The binder covered a patch of a MEKHLA domain-containing protein where exposed loops and a helix lie near a strand bearing aromatic and acidic side chains. The starting design was an 85-residue minibinder. Every structure and binding outcome here was computed, with nothing measured at the bench.

Target sequence: MDAAMSLQPWQMPEIQDWTQILLDSYEQGLGRSLIPRNTDRLEEAEALFKVPFVVVSHNGAADPLLNYGNQTALDLWELEWSQFCGLPSRLTAEPDQRETRSQMLSDALAKGYIDNYSGIRISSQGRRFRIDRATIWTLRQPDGQPCGQAATFTEWYFLD

Starting binder: MKKKKSLNRLYFELFYRVIEKLQELNKKKSKNSKKRVRSIRITEKSWDYIDDFIEEFAKENGLDDEQKSIFQNEIKEFLERTFGR

Folding the sequences together gives this model.
Amino acid sequence: MDAAMSLQPWQMPEIQDWTQILLDSYEQGLGRSLIPRNTDRLEEAEALFKVPFVVVSHNGAADPLLNYGNQTALDLWELEWSQFCGLPSRLTAEPDQRETRSQMLSDALAKGYIDNYSGIRISSQGRRFRIDRATIWTLRQPDGQPCGQAATFTEWYFLD
Amino acid sequence: MKKKKSLNRLYFELFYRVIEKLQELNKKKSKNSKKRVRSIRITEKSWDYIDDFIEEFAKENGLDDEQKSIFQNEIKEFLERTFGR
């Protein structure tokens, strides 16, 4: 048995690095921690992956690709890690039917975060759900350069 | 070989143990769930449970009253901010 086949996402060094970006950017943007911090990168990565609320992110490319989803997100989108990462972000969400909210999201993210986003998303199996009161924040490298966006939410509502 | 855990480590452990227990309580209450899903629902019984759980954790780990109070405050503030809506 290949030990690499049983490696969890949070055990990968590059995911531990990205977790630091997720957590540090959240603190810089919102002025509080997303989860408790304990200076152990492995423990923080495992904790973020296992929290009972959704955490997802994409890179900053022109057509953003998903690059993180914790277990709660993977369950909600009905995908495995390897299927989730690399997927164009636009494919997991229906366009917001209210374009003014999309404009507000763009404007608010110039500040680094928004904490009242609502939208409709679609799982890989076509299951639609509404997200209410999501927090979205800009991800930044240590030098301050934007490198993506992340979202977190604790409640969703399945649609018919 | 065993070292005394730091306060930060103990807080981290307590936090996630509290989260796990709240998830267990939540799953039992929502087995026949409607379309609405909350990752954790906080009730008055939840707060009572959290208080008792922190009290026991503090005794098991030798936290004094000040340390316990800090942990209680930090956890309650996080839970209210995150799940209390």
């Amino acid at each position: 048995m290949d030990a690499a086949m049983s490696l969890q996402p949070w055990q990968m060094p590059e995911i531990q690095d990205w977790t630091q970006i997720l957590l540090d950017s959240y603190e810089q943007g919102l002025g509080r921690s997303l989860i408790p911090r304990n200076t152990d990168r492995l423990e923080e990565a495992e904790a973020l992956f296992k929290v009972p609320f959704v955490v997802v992110s994409h890179n900053g490319a022109a057509d953003p690709l998903l690059n993180y989803g914790n277990q709660t997100a993977l369950d909600l989108w009905e995908l495995e890690w390897s299927q989730f990462c690399g997927l164009p972000s636009r494919l997991t969400a229906e366009p917001d039917q209210r374009e003014t909210r999309s404009q507000m999201l763009s404007d608010a993210l110039a500040k680094g975060y928004i904490d009242n986003y609502s939208g409709i998303r679609i799982s890989s199996q076509g299951r639609r759900f509404r997200i209410d009161r999501a927090t979205i924040w800009t991800l930044r490298q240590p030098d301050g350069q934007p490198c993506g966006q992340a979202a977190t939410f604790t409640e969703w509502y399945f649609l018919d | 070989m065993k070292k005394k855990k730091s306060l930060n480590r103990l807080y981290f452990e307590l936090f996630y143990r509290v989260i796990e227990k709240l998830q267990e309580l939540n799953k039992k209450k929502s087995k026949n769930s409607k379309k609405r899903v909350r990752s954790i629902r906080i009730t008055e019984k939840s707060w009572d449970y959290i208080d008792d759980f922190i009290e026991e954790f503090a005794k098991e780990n030798g936290l004094d009253d000040e340390q316990k109070s800090i942990f209680q405050n930090e956890i309650k503030e996080f839970l209210e901010r995150t799940f209390g809506r």

The binder's first helix lay across the target's Pro36, Ala47 and Pro52. A binder loop, residues 35 to 40, ran beside target residues Thr154 to Phe158, and the third helix reached the target's Arg32 and Phe53. Each step made substitutions in the incumbent, the best binder so far.

## Step 1: positions 8 and 38

With Asn8 to Gly and Arg38 to Asn, predicted affinity fell. Asn8 had hydrogen-bonded to the backbone of target Arg37, and Arg38 had formed a salt bridge with target Glu155. The variant had no reliable pose, so its contacts could not explain the result.

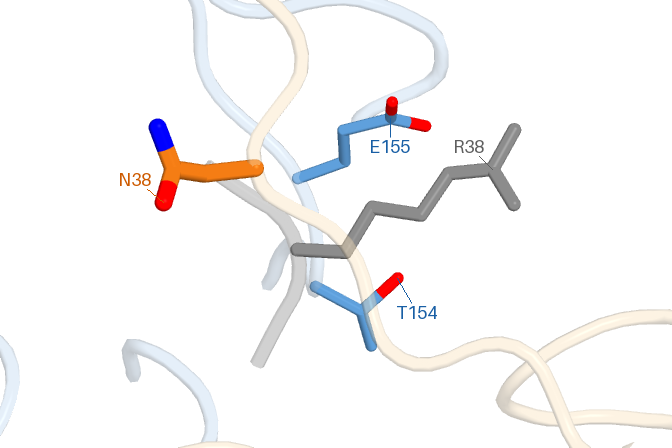
Arg38 to Asn near Thr154 and Glu155, laid onto the earlier pose, with the old side chain gray, the new one orange and target residues blue. Each close-up shows one of several predicted models, with close polar atoms joined by dashes; the text follows the consensus of the predictions, so the two can differ.

## Step 2: positions 11 and 40

Tyr11 to Glu and Ile40 to Phe gave a design far inferior by the score. The original side chains had rested against target Pro36 and Pro52, respectively. Charge beside one proline or bulk beside the other may have been unwelcome, but the new placement was too uncertain to tell.

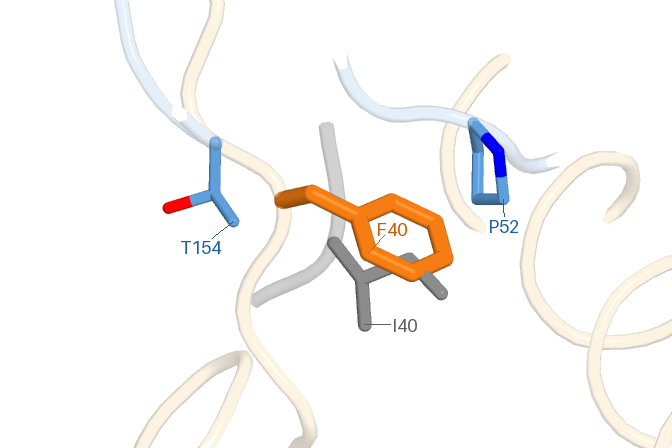
Ile40 to Phe, with target Pro52 and Thr154.

## Step 3: positions 12, 16 and 39

Phe12 to Leu, Tyr16 to Ile and Ser39 to Pro raised predicted affinity, and all three entered the incumbent. The smaller helix residues touched less: Leu12 kept target Pro36 and Glu43, and Ile16 kept Ala47. Pro39 gave up serine's hydrogen bonds to target Pro52 and Thr154, but stayed against Pro52 and reached Trp156. The binder's Phe15 also gained target Ile35. A closer-seated helix or a stiffer loop could have been responsible.

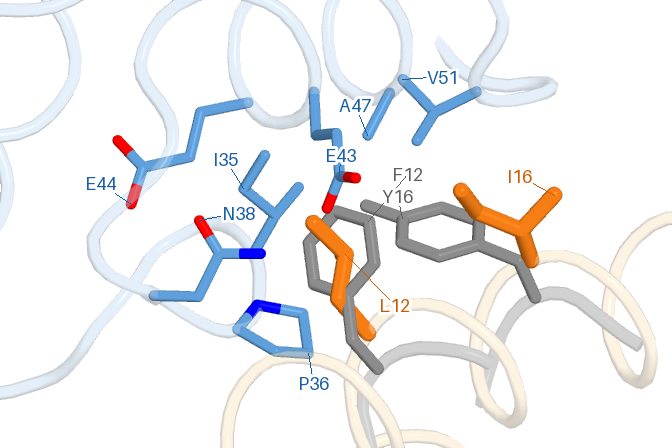
Phe12 to Leu and Tyr16 to Ile, with target Pro36, Glu43, Ala47 and Val51.

## Step 4: positions 34, 36 and 81

Predicted affinity fell after Lys34 to Glu, Arg36 to Ile and Arg81 to Glu. Ile36 still touched target Tyr157 but lacked arginine's hydrogen bond to it and salt bridge to Glu155. Position 34 remained peripheral. Glu81 removed a like-charge pairing with target Arg32, but any benefit was apparently outweighed.

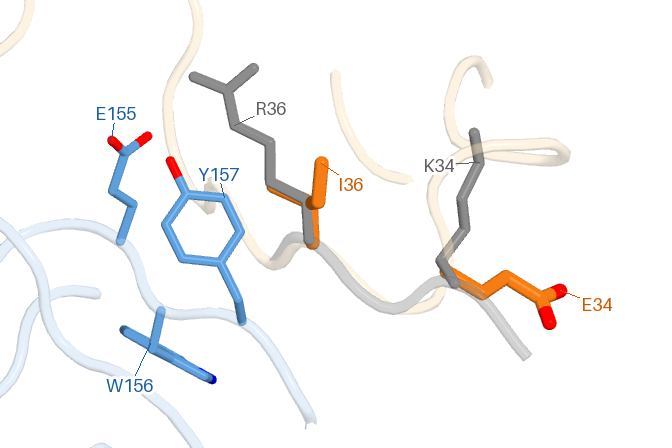
Arg36 to Ile and Lys34 to Glu, with target Glu155, Trp156 and Tyr157.

## Step 5: positions 36, 37 and 39

Arg36 to Asn, Val37 to Lys and Pro39 to Val lowered predicted affinity sharply. The binder loop slipped along the target strand. Its backbone bond to target Phe158 passed from residue 35 to 36, and the bond to Trp156 from 37 to 38. Lys37 now faced target Tyr157 and Val39 faced Glu155, while the salt bridge from position 36 vanished.

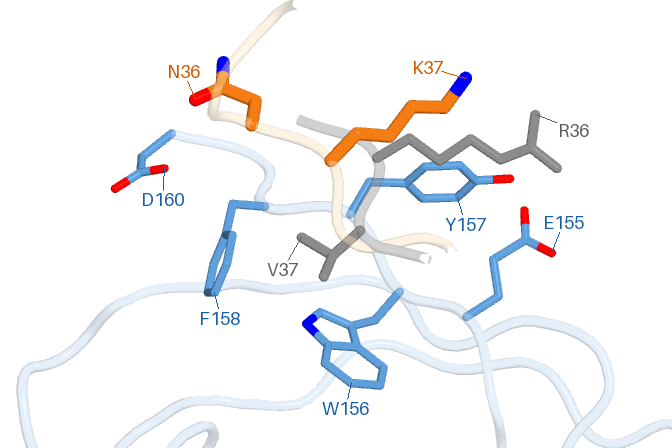
Val37 to Lys and Arg36 to Asn, with target Glu155 to Phe158.

## Step 6: positions 36 and 78

The design carrying Arg36 to Gln and Phe78 to Leu was far inferior by the score. Neutral Gln36 lost the bridge to target Glu155 and only grazed Tyr157 and Phe158. Leu78 gained target Ser33, Ile35 and Pro36, but the whole binder shifted, making either substitution hard to judge.

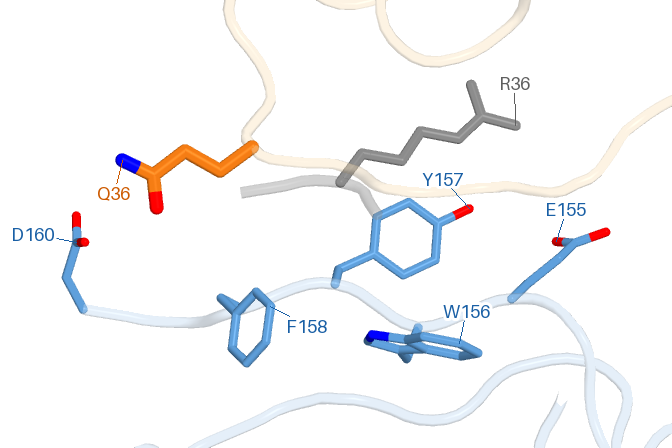
Arg36 to Gln, with target Glu155 to Phe158 and Asp160.

## Step 7: position 30

Ser30 to Leu left predicted affinity essentially unchanged, and the incumbent stayed. Neither side chain made lasting contact with the target, so the added nonpolar surface presumably had no partner.

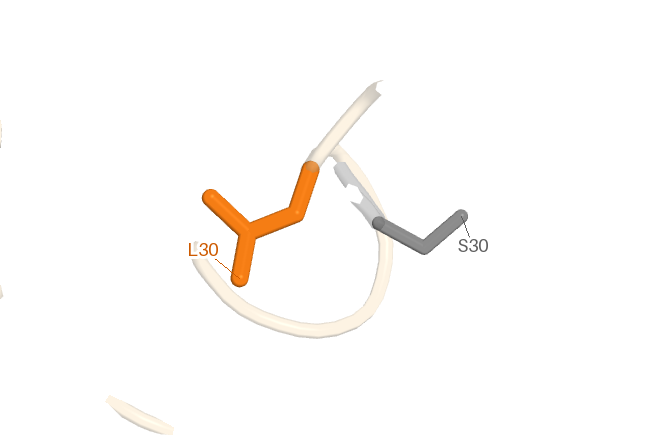
Ser30 to Leu, with no target residue near enough to draw.

## Step 8: positions 78, 81 and 83

After Phe78 to Val, Arg81 to Tyr and Phe83 to Tyr, predicted affinity dropped steeply. Val78 only brushed the target, and Tyr81 lay against target Arg32 without the former repulsion. Tyr83 kept target Thr154 but lost Phe53. Its hydroxyl may have suited that nonpolar spot poorly, or the small valine may have loosened the helix's packing.

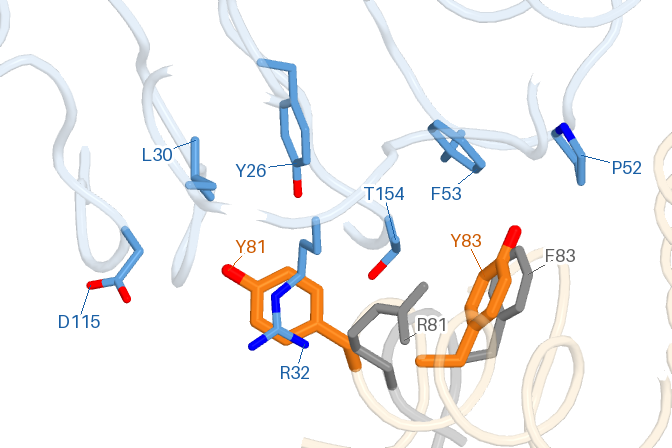
Arg81 to Tyr and Phe83 to Tyr, with target Arg32, Phe53 and Thr154.

## Step 9: position 38

Arg38 to Asn, made alone, was superior by the score and joined the incumbent. Asn38 still touched target Glu155, without a salt bridge. Meanwhile, the binder's Ile40 gained target Thr154, and its Phe78 gained Ser33 and Ile35. The shorter side chain perhaps let the binder settle, with Arg36 still pairing with the acid. This cast suspicion on Gly8 in step 1, although the background had since changed.

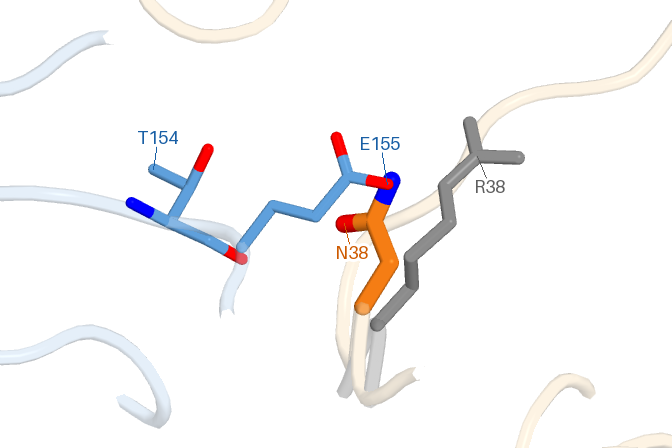
Arg38 to Asn, with target Thr154 and Glu155.

## Step 10: positions 8 and 39

Asn8 to Gly with Pro39 to Val reduced predicted affinity. Gly8 nearly lost touch with target Asn38, and glycine tends to destabilize helices. Val39 left target Pro52 and Trp156 for Glu155, while the binder's Lys35 lost its backbone bond to target Phe158. The slip resembled step 5, which also had Val39, suggesting that proline helped hold the loop in register.

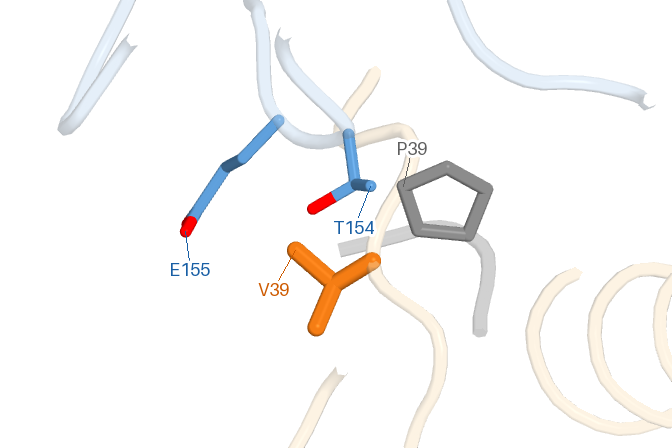
Pro39 to Val, with the old binder laid onto the new pose beside target Thr154 and Glu155.

## Step 11: positions 38 and 85

Asn38 to Lys and Arg85 to Glu were about level with the incumbent by the score, and neither was kept. Lys38 restored a salt bridge to target Glu155, but the binder's Ile40 lost target Thr154, so the effects may have cancelled. Glu85 found no steady partner, even with target Arg133 nearby.

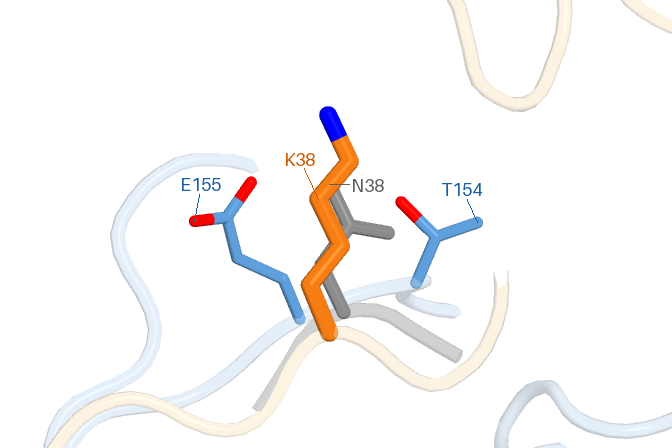
Asn38 to Lys, with target Thr154 and Glu155.

## Step 12: positions 9, 36 and 37

A large fall in predicted affinity followed Arg9 to Ala, Arg36 to Asn and Val37 to Lys. The arginines had bridged to target Glu43 and Glu155, respectively, and Val37 had nestled against Trp156 and Phe158. No dependable pose emerged to show which loss mattered, though the two loop substitutions had also appeared in step 5.

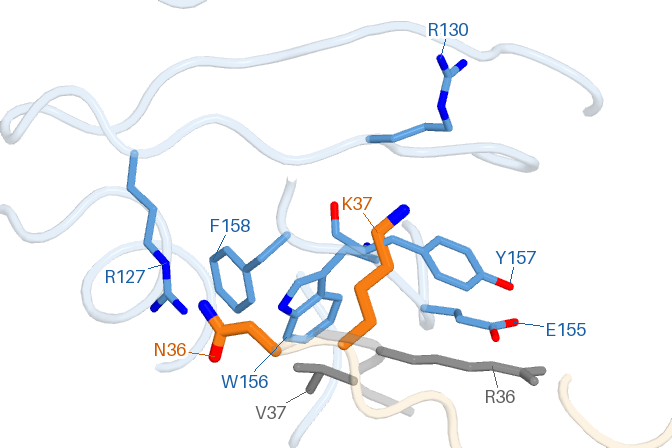
Val37 to Lys and Arg36 to Asn, laid onto the earlier pose beside target Glu155 to Phe158.

## Step 13: positions 9 and 19

Predicted affinity rose with Arg9 to Ala and Ile19 to Leu, and both were carried forward. Ala9 gave up the bridge to target Glu43, which evidently was dispensable here. Where isoleucine had reached only target Pro52, Leu19 spanned Val51, Pro52 and Phe53. That broader nonpolar fit was a plausible cause, though both new residues also favor helices.

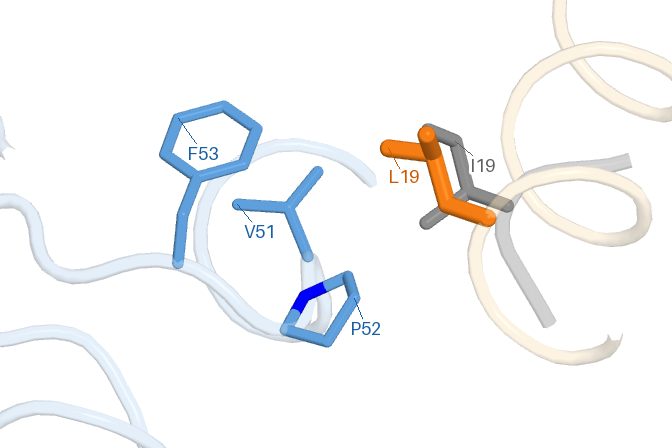
Ile19 to Leu, with target Val51, Pro52 and Phe53.

## Step 14: positions 8 and 37

Combining Asn8 to Gly with Val37 to Lys proved far inferior by the score. Asn8 had touched target Asn38, and Val37 had joined a backbone bond to Trp156 with packing against Trp156 and Phe158. The variant could not be placed with confidence, leaving its new contacts unknown.

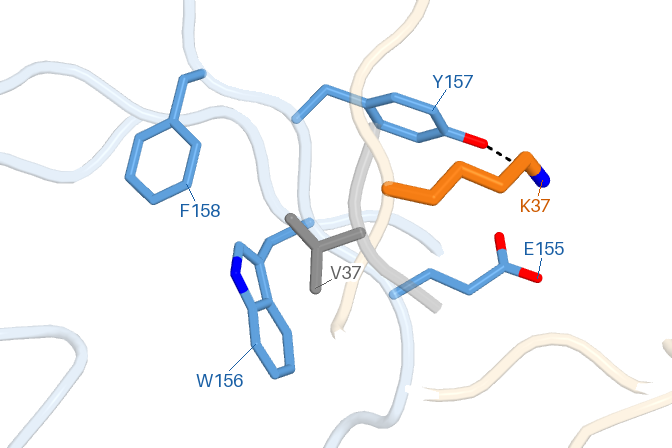
Val37 to Lys, with target Glu155 to Phe158.

## Step 15: positions 20 and 36

Glu20 to Arg and Arg36 to Glu brought predicted affinity down steeply. Arg20 gained a hydrogen bond to the backbone of target Lys50 and touched Pro52. Glu36, however, left target Glu155 and Tyr157 for Phe158, and the binder's Lys35 lost its backbone bond there. Repulsion between the two acids may have displaced the loop.

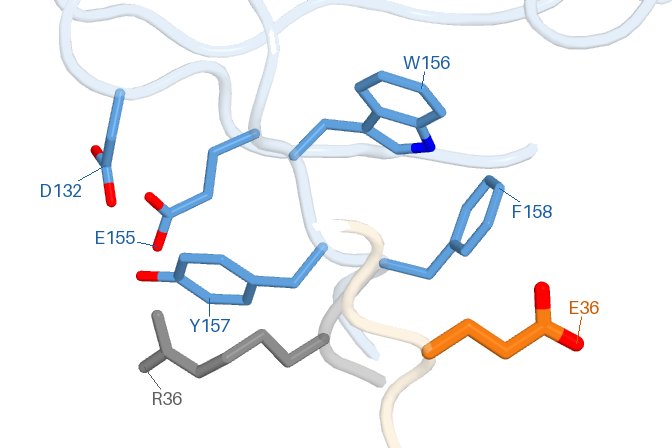
Arg36 to Glu, with target Asp132 and Glu155 to Phe158.

## Step 16: position 37

Val37 to Lys alone caused a large fall in predicted affinity. Lys37 still touched target Trp156 and Phe158 but lost the backbone bond to Trp156, and the binder's Leu19 lost target Phe53. Compact, branched valine probably suited both the extended backbone and the aromatic surface better than a flexible, charged chain. This substitution may also explain much of the decline in steps 5, 12 and 14.

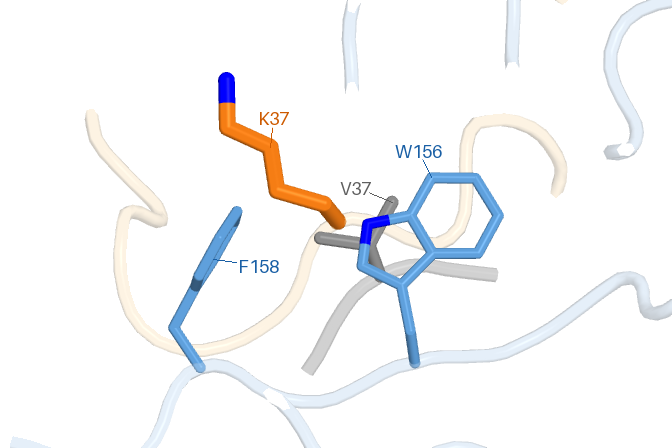
Val37 to Lys, with target Trp156 and Phe158.

## The resulting design

The best design came from step 13. It carried Arg9 to Ala, Phe12 to Leu, Tyr16 to Ile, Ile19 to Leu, Arg38 to Asn and Ser39 to Pro. Its interface was confidently modelled, and its predicted affinity was far above that of the start.

Final binder: MKKKKSLNALYLELFIRVLEKLQELNKKKSKNSKKRVNPIRITEKSWDYIDDFIEEFAKENGLDDEQKSIFQNEIKEFLERTFGR

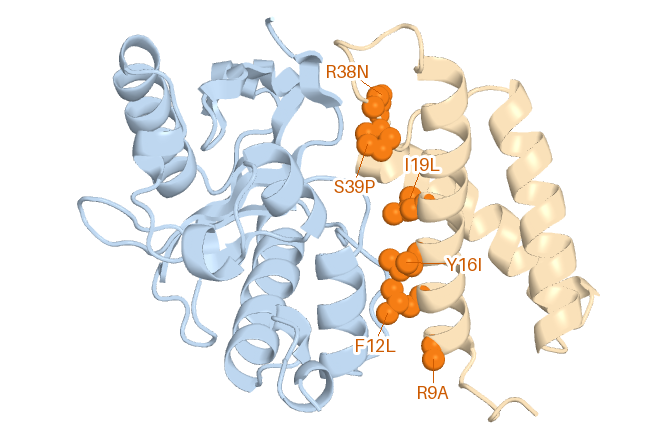
The final complex, with the target pale blue, the binder pale orange and side chains that differ from the start as orange spheres.

## What the target asked of a binder

The predictions favored a loop paired in register with the target strand, through backbone bonds from binder residues 35 and 37 to target Phe158 and Trp156. Valine at 37 had the clearest support. Arginine at 36, facing target Glu155, and proline at 39, against Pro52 and Trp156, were also favored, though neither was tested alone. At 38, short, neutral asparagine was preferred to arginine.

On the first helix, the predictions favored medium-sized aliphatic side chains at 12, 16 and 19, covering target Pro36, Ala47 and Val51 to Phe53. The best design also retained Tyr11 against target Pro36, Ile40 against Thr154, Phe78 against Ser33 to Pro36, and Phe83 against Phe53.

The clearest thing to avoid was lysine at 37. Glycine at 8, valine at 39 and any replacement of Arg36 appeared only in inferior designs, always alongside other substitutions. Salt bridges from positions 9 and 38 were expendable, and the predictions favored a well-seated loop and snug nonpolar packing over keeping them.